# Mutating a minibinder against a HotDog ACOT-type protein

The target is a bacterial HotDog ACOT-type domain-containing protein.

Target sequence: MKRKNESKKGPDTEVRGKPVSASRSEMTEIVLPAQTNPLGKLLGGQVMHFVDMAAALAAHRHSNSYVVTASVDYIDFRNPVNLGEIVTLKSQVNRVFHTSMEVGVEVYSENMLTGEHKHTTTAYVTFVAIDEHTKKPKLVPPLILKTAEERRRFREAAERRKTRLALRYGK

Starting minibinder: HMTPSERREELFDIRFARVGEIAQEKDAAELEKFLEELRPFFADLMEKLERIDPEVARRVRPKLEELLRKLEEALREKRRRAQ

Predicted complex (target, then binder):
Amino acid sequence: MKRKNESKKGPDTEVRGKPVSASRSEMTEIVLPAQTNPLGKLLGGQVMHFVDMAAALAAHRHSNSYVVTASVDYIDFRNPVNLGEIVTLKSQVNRVFHTSMEVGVEVYSENMLTGEHKHTTTAYVTFVAIDEHTKKPKLVPPLILKTAEERRRFREAAERRKTRLALRYGK
Amino acid sequence: HMTPSERREELFDIRFARVGEIAQEKDAAELEKFLEELRPFFADLMEKLERIDPEVARRVRPKLEELLRKLEEALREKRRRAQ
Repeated sequence: MKRKNESKKGPDTEVRGKPVSASRSEMTEIVLPAQTNPLGKLLGGQVMHFVDMAAALAAHRHSNSYVVTASVDYIDFRNPVNLGEIVTLKSQVNRVFHTSMEVGVEVYSENMLTGEHKHTTTAYVTFVAIDEHTKKPKLVPPLILKTAEERRRFREAAERRKTRLALRYGK
Repeated sequence: HMTPSERREELFDIRFARVGEIAQEKDAAELEKFLEELRPFFADLMEKLERIDPEVARRVRPKLEELLRKLEEALREKRRRAQ
């Protein structure tokens, strides 16, 4: 159940694990007029950009490497964000696969006038870690799981990957 | 544990700080356009805040004026350097 990556390879290939908390990140953004449609709603493309930025931050904190986005899954993109609201993005690495990792991002909005607080979306972003010299995928440190919630997110990330691969290859 | 009024003021403080950060990354032309966009936006926001929570509006208004003054000064400085 716990992932404790004690490689049987020699010392030169051993990669120490990191806890989920090492990647936990929070990003705060504001919604500006130029980022909204005529109805004052934050453009979906801008939400995607914020998500990518917040997710890359967590992926970088875990891998200490340049990362490239391989896929994005959005679960609950149904609560709009309004002009003038504060957006908070909370992210952490959910699972490491080998040279890739999945980052979960929770997006919240808060109205500056009323204080109304909403969960606007959840996104899952897969990154591949890249070695800057060879330009090839590199090993990502294993994830150390400490809580039931972390173990749940870890299991669920595997299921999302399985579904993505089945859809991509038709099988 | 914040009251609604305390939280409201905190959100304005967060917004003003973020606006300041964004402005620092802009050149003179970009900052001028940014300020043109911000003034009517903040004017509308302050009008709404005044109706909802006049006491918070009274505390926030001088902070907004100071932010705008600092951004005007930054614009003048960036224009001088661009000469």

All structures and effects on binding described here are computed, not measured.

## Trial 1: L11Y and L45F

Two binder leucines become aromatic, with L11Y in helix 1 and L45F in helix 2. The variant ranks lower than the starting design, which remains the baseline.

Originally, L11 lies against target E110 and M112, and L45 against target M112 and L113. The variant cannot be placed reliably on the target, so its contacts are unknown. The larger rings may crowd the area around M112, but either mutation could be responsible.

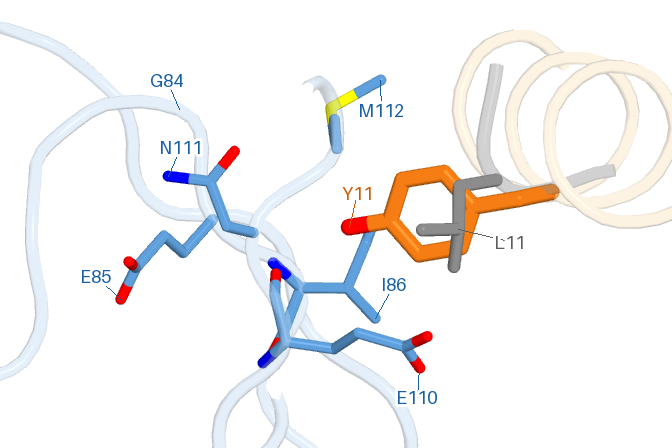
L11Y, with the variant overlaid on the earlier pose, shows the old side chain in gray, the new one in orange and target residues including I86, E110 and M112 in blue. The close-ups each come from a single predicted structure, whose polar contacts are dashed; the text counts only contacts that most of the models share.

## Trial 2: I52T

I52T puts a smaller, more polar side chain in binder helix 2. Predicted affinity is essentially unchanged, and the baseline keeps I52.

The isoleucine rests on target L113, which threonine only grazes. Binder L45, K48 and L49 also meet that leucine, which may explain why loosening this contact costs so little.

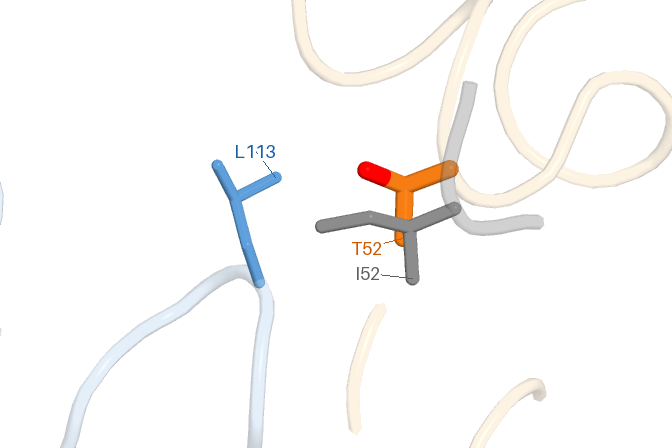
Binder mutation I52T is shown beside target L113.

## Trial 3: R18K

In binder helix 1, R18K exchanges one positive side chain for another. Predicted affinity rises, and the variant becomes the baseline.

R18 forms a salt bridge with target E29 and leans on I30. Lysine preserves both interactions, lies along E29 as well, and donates a hydrogen bond to the backbone of target T28. Its slender, flexible chain seems to fit this strand better in the present setting, enough to offset a lost contact between binder F41 and target P33.

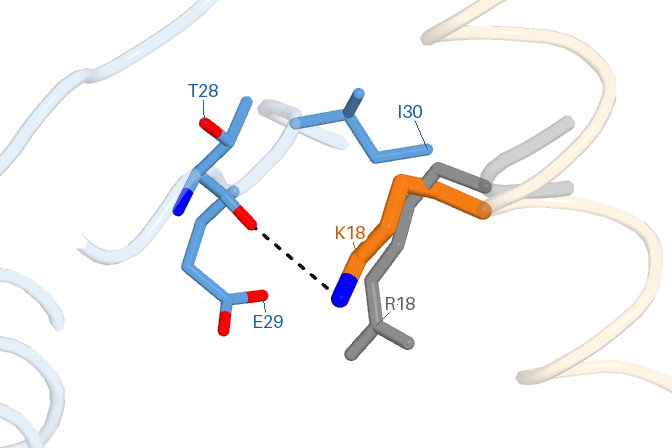
Binder mutation R18K appears with target T28, E29 and I30.

## Trial 4: E37F and E47R

Two glutamates in binder helix 2 are replaced through E37F and E47R. The pair ranks higher, and both mutations enter the baseline.

Whereas E37 only brushes target P33 and A34, F37 settles against L32, P33, L83 and G84, a largely nonpolar patch suited to a ring. Position 47 has no lasting contact with the target before or after.

The binder also shifts. Its R15 gains a salt bridge to target E110 and a hydrogen bond to the M112 backbone, while its K18 reaches target I86. In exchange, binder R7 and L11 let go of E110, and binder R8 loses its hydrogen bond to the backbone of target L113. The gain could come from the ring, the new pose or the altered charge, and this trial does not separate them.

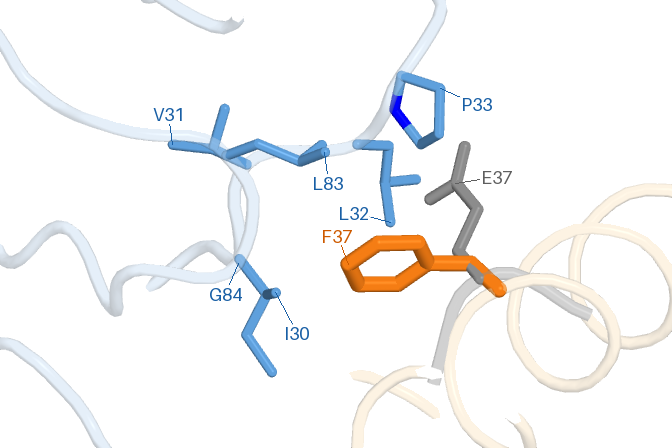
E37F is shown near target L32, P33, L83 and G84, with the old binder overlaid on the new pose.

## Trial 5: R15F and K18R

In binder helix 1, R15F replaces a charge with an aromatic ring, and K18R restores the original arginine. Predicted affinity rises, so both are carried forward.

In the baseline, R15 touches target I86 and M112 and makes polar bonds to E110 and the M112 backbone. F15 gives up those bonds and spreads across target I30, L32, G84, I86 and M112. At position 18, lysine's contacts with target T28, I86 and E110 give way to arginine's salt bridge with E29 and contact with I30.

The pose moves again. Binder R7 recovers its salt bridge, R8 recovers its hydrogen bond and L11 meets target I86. Meanwhile, binder I22 leaves target T28 and E29, and binder F34 leaves target I30. Covering hydrophobic surface with F15 is a plausible source of the gain, although it is not tested apart from K18R.

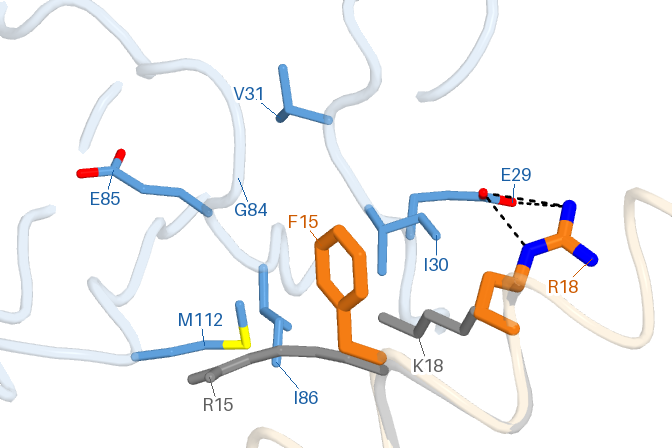
R15F and K18R are shown with target E29, I30, G84, I86 and M112, with the old binder superimposed on the new pose.

## Trial 6: I22F

I22F enlarges a hydrophobic side chain farther along binder helix 1. This design ranks lower and is set aside.

Isoleucine sits against target I30, whereas the ring reaches L32 instead. Binder R18 gains a hydrogen bond to the backbone of target T28, and binder F37 takes over from F41 in contacting target L83. These additions apparently fail to repay the losses, suggesting that the compact side chain on I30 is the better fit.

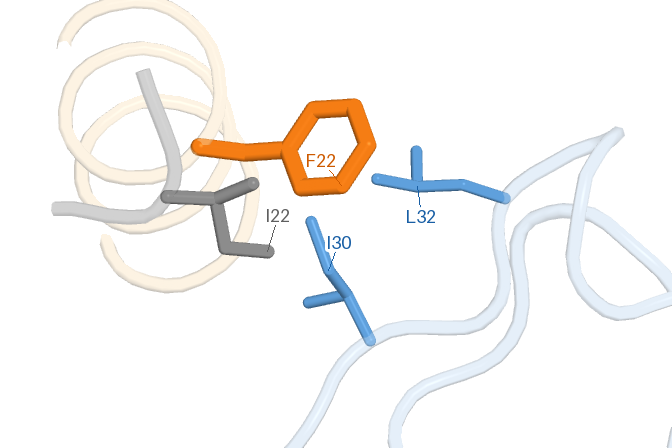
Binder mutation I22F is drawn with target I30 and L32.

## Trial 7: F37E

F37E returns a position in binder helix 2 to its starting glutamate. Predicted affinity rises sharply, and this variant becomes the baseline.

By this stage, F37 has lost the snug seat it had in trial 4 and only skims target P33. Glutamate likewise makes just glancing contact with P33 and A34, but binder F41 regains its contact with P33. The ring may have been obstructing F41 while contributing little itself, though so small a change does not fully explain so large a gain. A mutation accepted in one pose can be worth retesting after the pose moves.

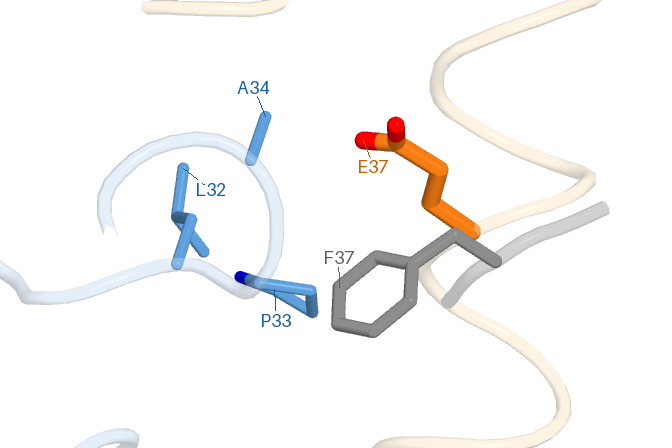
Binder mutation F37E is shown next to target L32, P33 and A34.

## Trial 8: F41H

With F41H, binder helix 2 receives a smaller, more polar ring. Predicted affinity falls, and F41 stays.

Phenylalanine covers target P33, L83 and G84, while histidine keeps P33 and L83 but misses G84. The effect spreads, as binder F15 loses target L32 and G84, and binder L45 loses target L113. F41 therefore appears both to cover a nonpolar patch and to help seat the surrounding side chains.

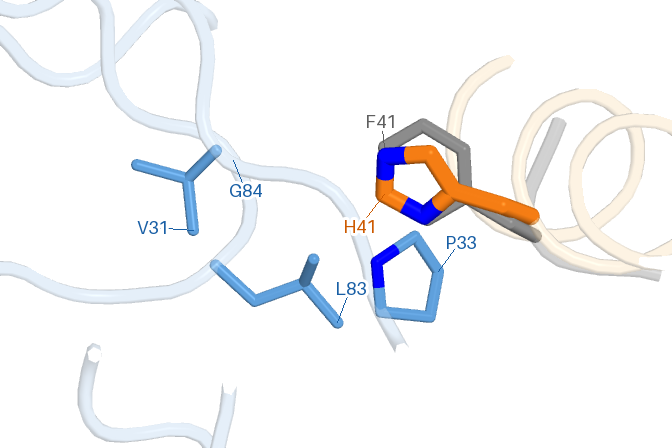
Binder mutation F41H appears among target V31, P33, L83 and G84.

## Trial 9: I14H and F15Q

I14H and F15Q make adjacent positions in binder helix 1 more polar. The result ranks far lower, leaving the baseline unchanged.

Position 14 trades target I86 for T28. Q15 still reaches target I30 and M112, but lacks the ring's contacts with L32, G84 and I86, and binder I22 also parts from I30. An amide is probably a poor cover for this hydrophobic surface, although H14 may share the blame, since both new side chains abandon I86.

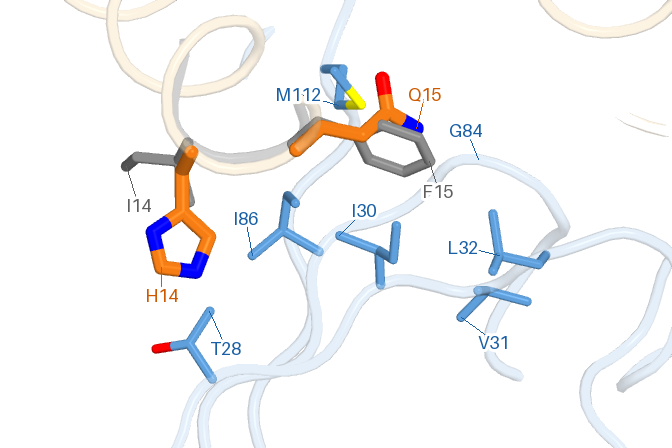
Binder mutations F15Q and I14H are shown with target T28, I30, L32, G84, I86 and M112.

## Trial 10: F15M and R18L

F15M and R18L place nonpolar, nonaromatic side chains in binder helix 1. Together they make predicted affinity fall, and neither is kept.

Like glutamine, M15 holds target I30 and M112 but misses L32, G84 and I86, which suggests that broad coverage depends on shape as well as hydrophobicity. L18 lies against target T28, E29 and I30 but cannot form arginine's salt bridge. Binder F41 picks up target L32, while binder I14 and I22 lose target I86 and I30, respectively. Either the missing ring or the missing charge could account for the decline.

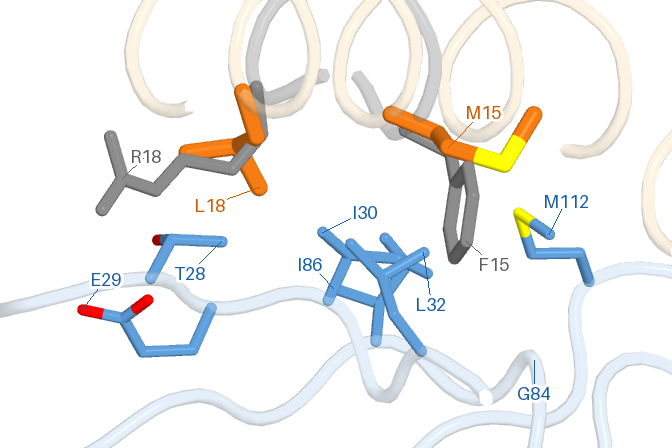
Binder mutations F15M and R18L are drawn with target residues including E29, I30, L32, I86 and M112.

## Trial 11: R18Y

R18Y alone introduces an uncharged aromatic residue into binder helix 1. It ranks lower than the baseline, which retains arginine.

Tyrosine keeps the contact with target I30 and adds T28, but the salt bridge to E29 disappears. Extra packing seems a poor substitute for that charge pair, a reading consistent with both the favorable lysine in trial 3 and the unfavorable leucine variant in trial 10.

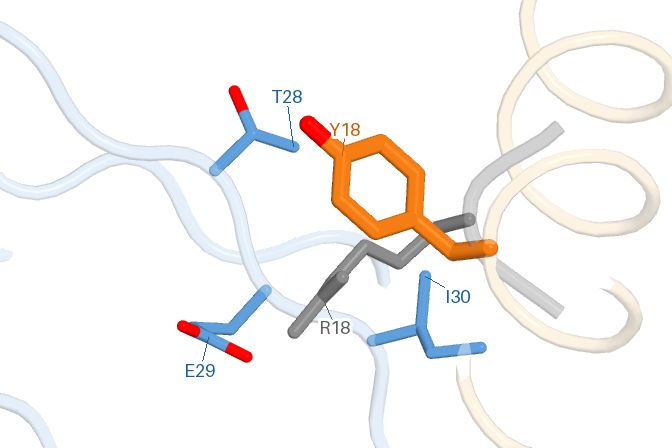
Binder mutation R18Y is shown alongside target T28, E29 and I30.

## Trial 12: F15D and E37L

F15D adds a carboxylate to binder helix 1, while E37L removes one from helix 2. Predicted affinity falls steeply, and the baseline stands.

No dependable pose emerges, so only the old contacts offer guidance. F15 covers the hydrophobic surface around target I30, L32, I86 and M112, whereas E37 scarcely reaches P33 and A34. A short, charged aspartate would be costly to bury in place of the ring. That makes F15D the likelier cause, though E37L cannot be excluded.

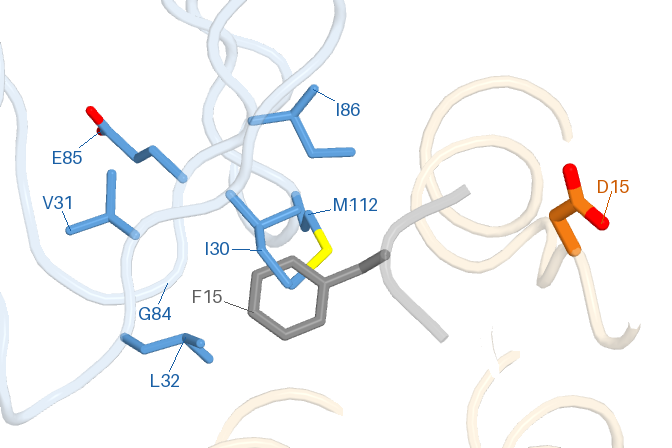
F15D is shown near target I30, L32, G84, I86 and M112, with the variant overlaid on the earlier pose.

## Trial 13: E37D and L49W

In binder helix 2, E37D shortens an acidic side chain and L49W introduces a bulky indole. The variant ranks lower and is dropped.

D37 remains at the fringe of target P33 and A34, much like glutamate. W49 keeps leucine's contact with target L113 and extends to M112, but binder F12 loses L113. Tryptophan may be displacing an existing partner on this loop, although the shorter acid could also matter.

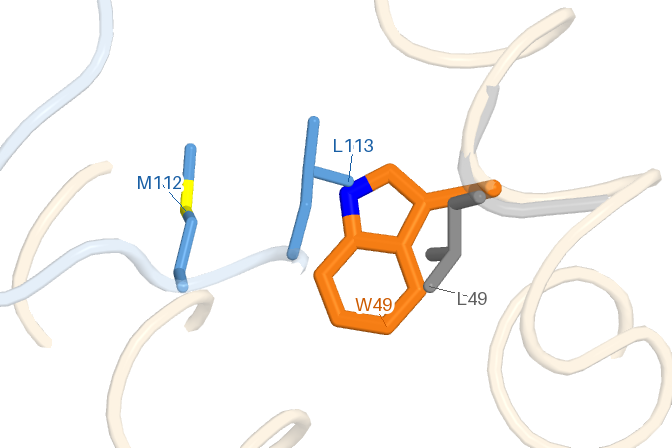
Binder mutation L49W appears beside target M112 and L113.

## Trial 14: I14D and L38A

I14D places a negative charge in binder helix 1, and L38A trims a side chain in helix 2. A large fall in predicted affinity follows, so neither is adopted.

I14 rests on target I86, which aspartate hardly reaches. L38 has only a faint contact with target L32, and alanine has no persistent one. These losses seem modest for the size of the effect. A charge beside nonpolar I86 may be unfavorable, or L38 may support the binder's own fold, but the contacts do not settle the question.

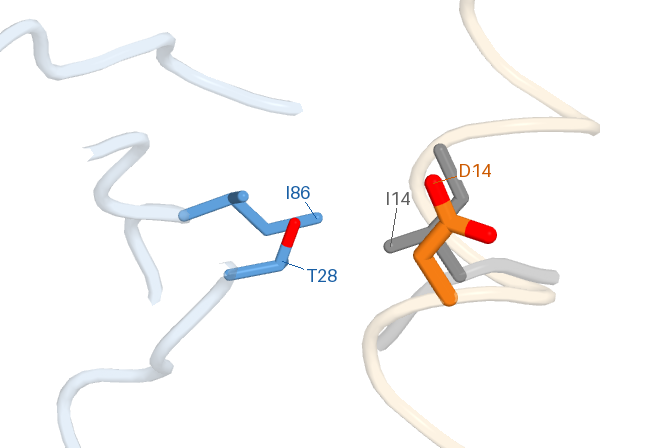
Binder mutation I14D is drawn with target T28 and I86.

## Trial 15: R8Q and E37Y

R8Q in binder helix 1 and E37Y in helix 2 each replace a charged residue with a neutral one. The combination ranks lower, and the baseline is retained.

Q8 preserves arginine's hydrogen bond to the backbone of target L113 and adds one to that of M112. Y37 sits more firmly on target P33 than glutamate does. However, binder F12 loses L113, as in trial 13. That loss or the altered charges may outweigh the additions, so new contacts alone are an unreliable guide.

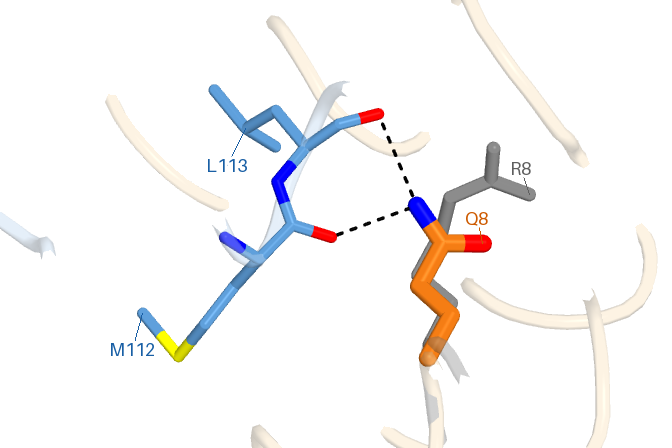
Binder mutation R8Q is shown with target M112 and L113.

## The final design

The best design is the baseline established in trial 7: HMTPSERREELFDIFFARVGEIAQEKDAAELEKFLEELRPFFADLMRKLERIDPEVARRVRPKLEELLRKLEEALREKRRRAQ

It ranks far higher than the starting design, and its interface is predicted with confidence. Because positions 18 and 37 have reverted, it differs from the start only by R15F and E47R. F15 lies in the interface and R47 makes no stable target contact, so R15F is the more plausible contributor, although neither is tested alone.

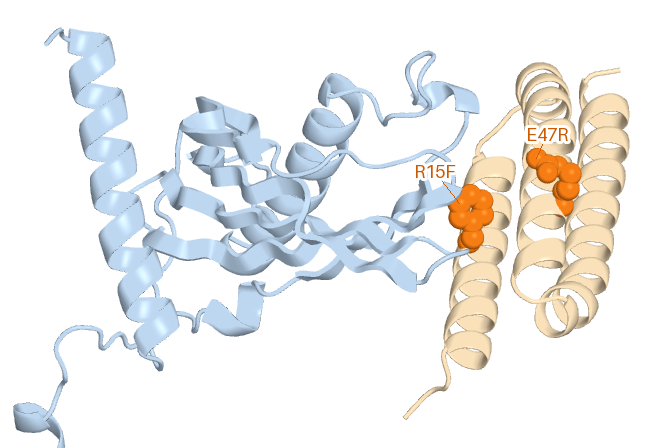
The final complex has the target in pale blue and the binder in pale orange, with side chains that differ from the start as orange spheres.

## What this target wants from a binder

The predictions favor two helices that cover the nonpolar surface formed by target I30, L32, G84, I86 and M112. At the center, binder position 15 does best with phenylalanine, flanked by aliphatic L11 and I14 on target I86, and V19 and I22 on target I30. In helix 2, F34 meets target L32, and position 41 favors a nonpolar ring against target P33, L83 and G84. Binder F12, L45, K48, L49 and I52 gather around the target's M112 and L113 loop, with position 52 tolerating threonine.

Polar interactions border this core. Binder position 18 favors a positive side chain, arginine or lysine, that can pair with target E29. Binder R7 pairs with target E110, and binder R8 donates a hydrogen bond to the backbone of target L113. Once F15 is present, glutamate is strongly preferred to phenylalanine at binder position 37, despite making little contact.

The predictions argue against polar or charged residues at binder positions 14 and 15, an uncharged residue at 18, histidine at 41, and aromatic bulk at 11, 22, 45 or 49. The evidence is clearest at 18, 22 and 41, where single mutations isolate the effect, while the other cautions rest on paired mutations.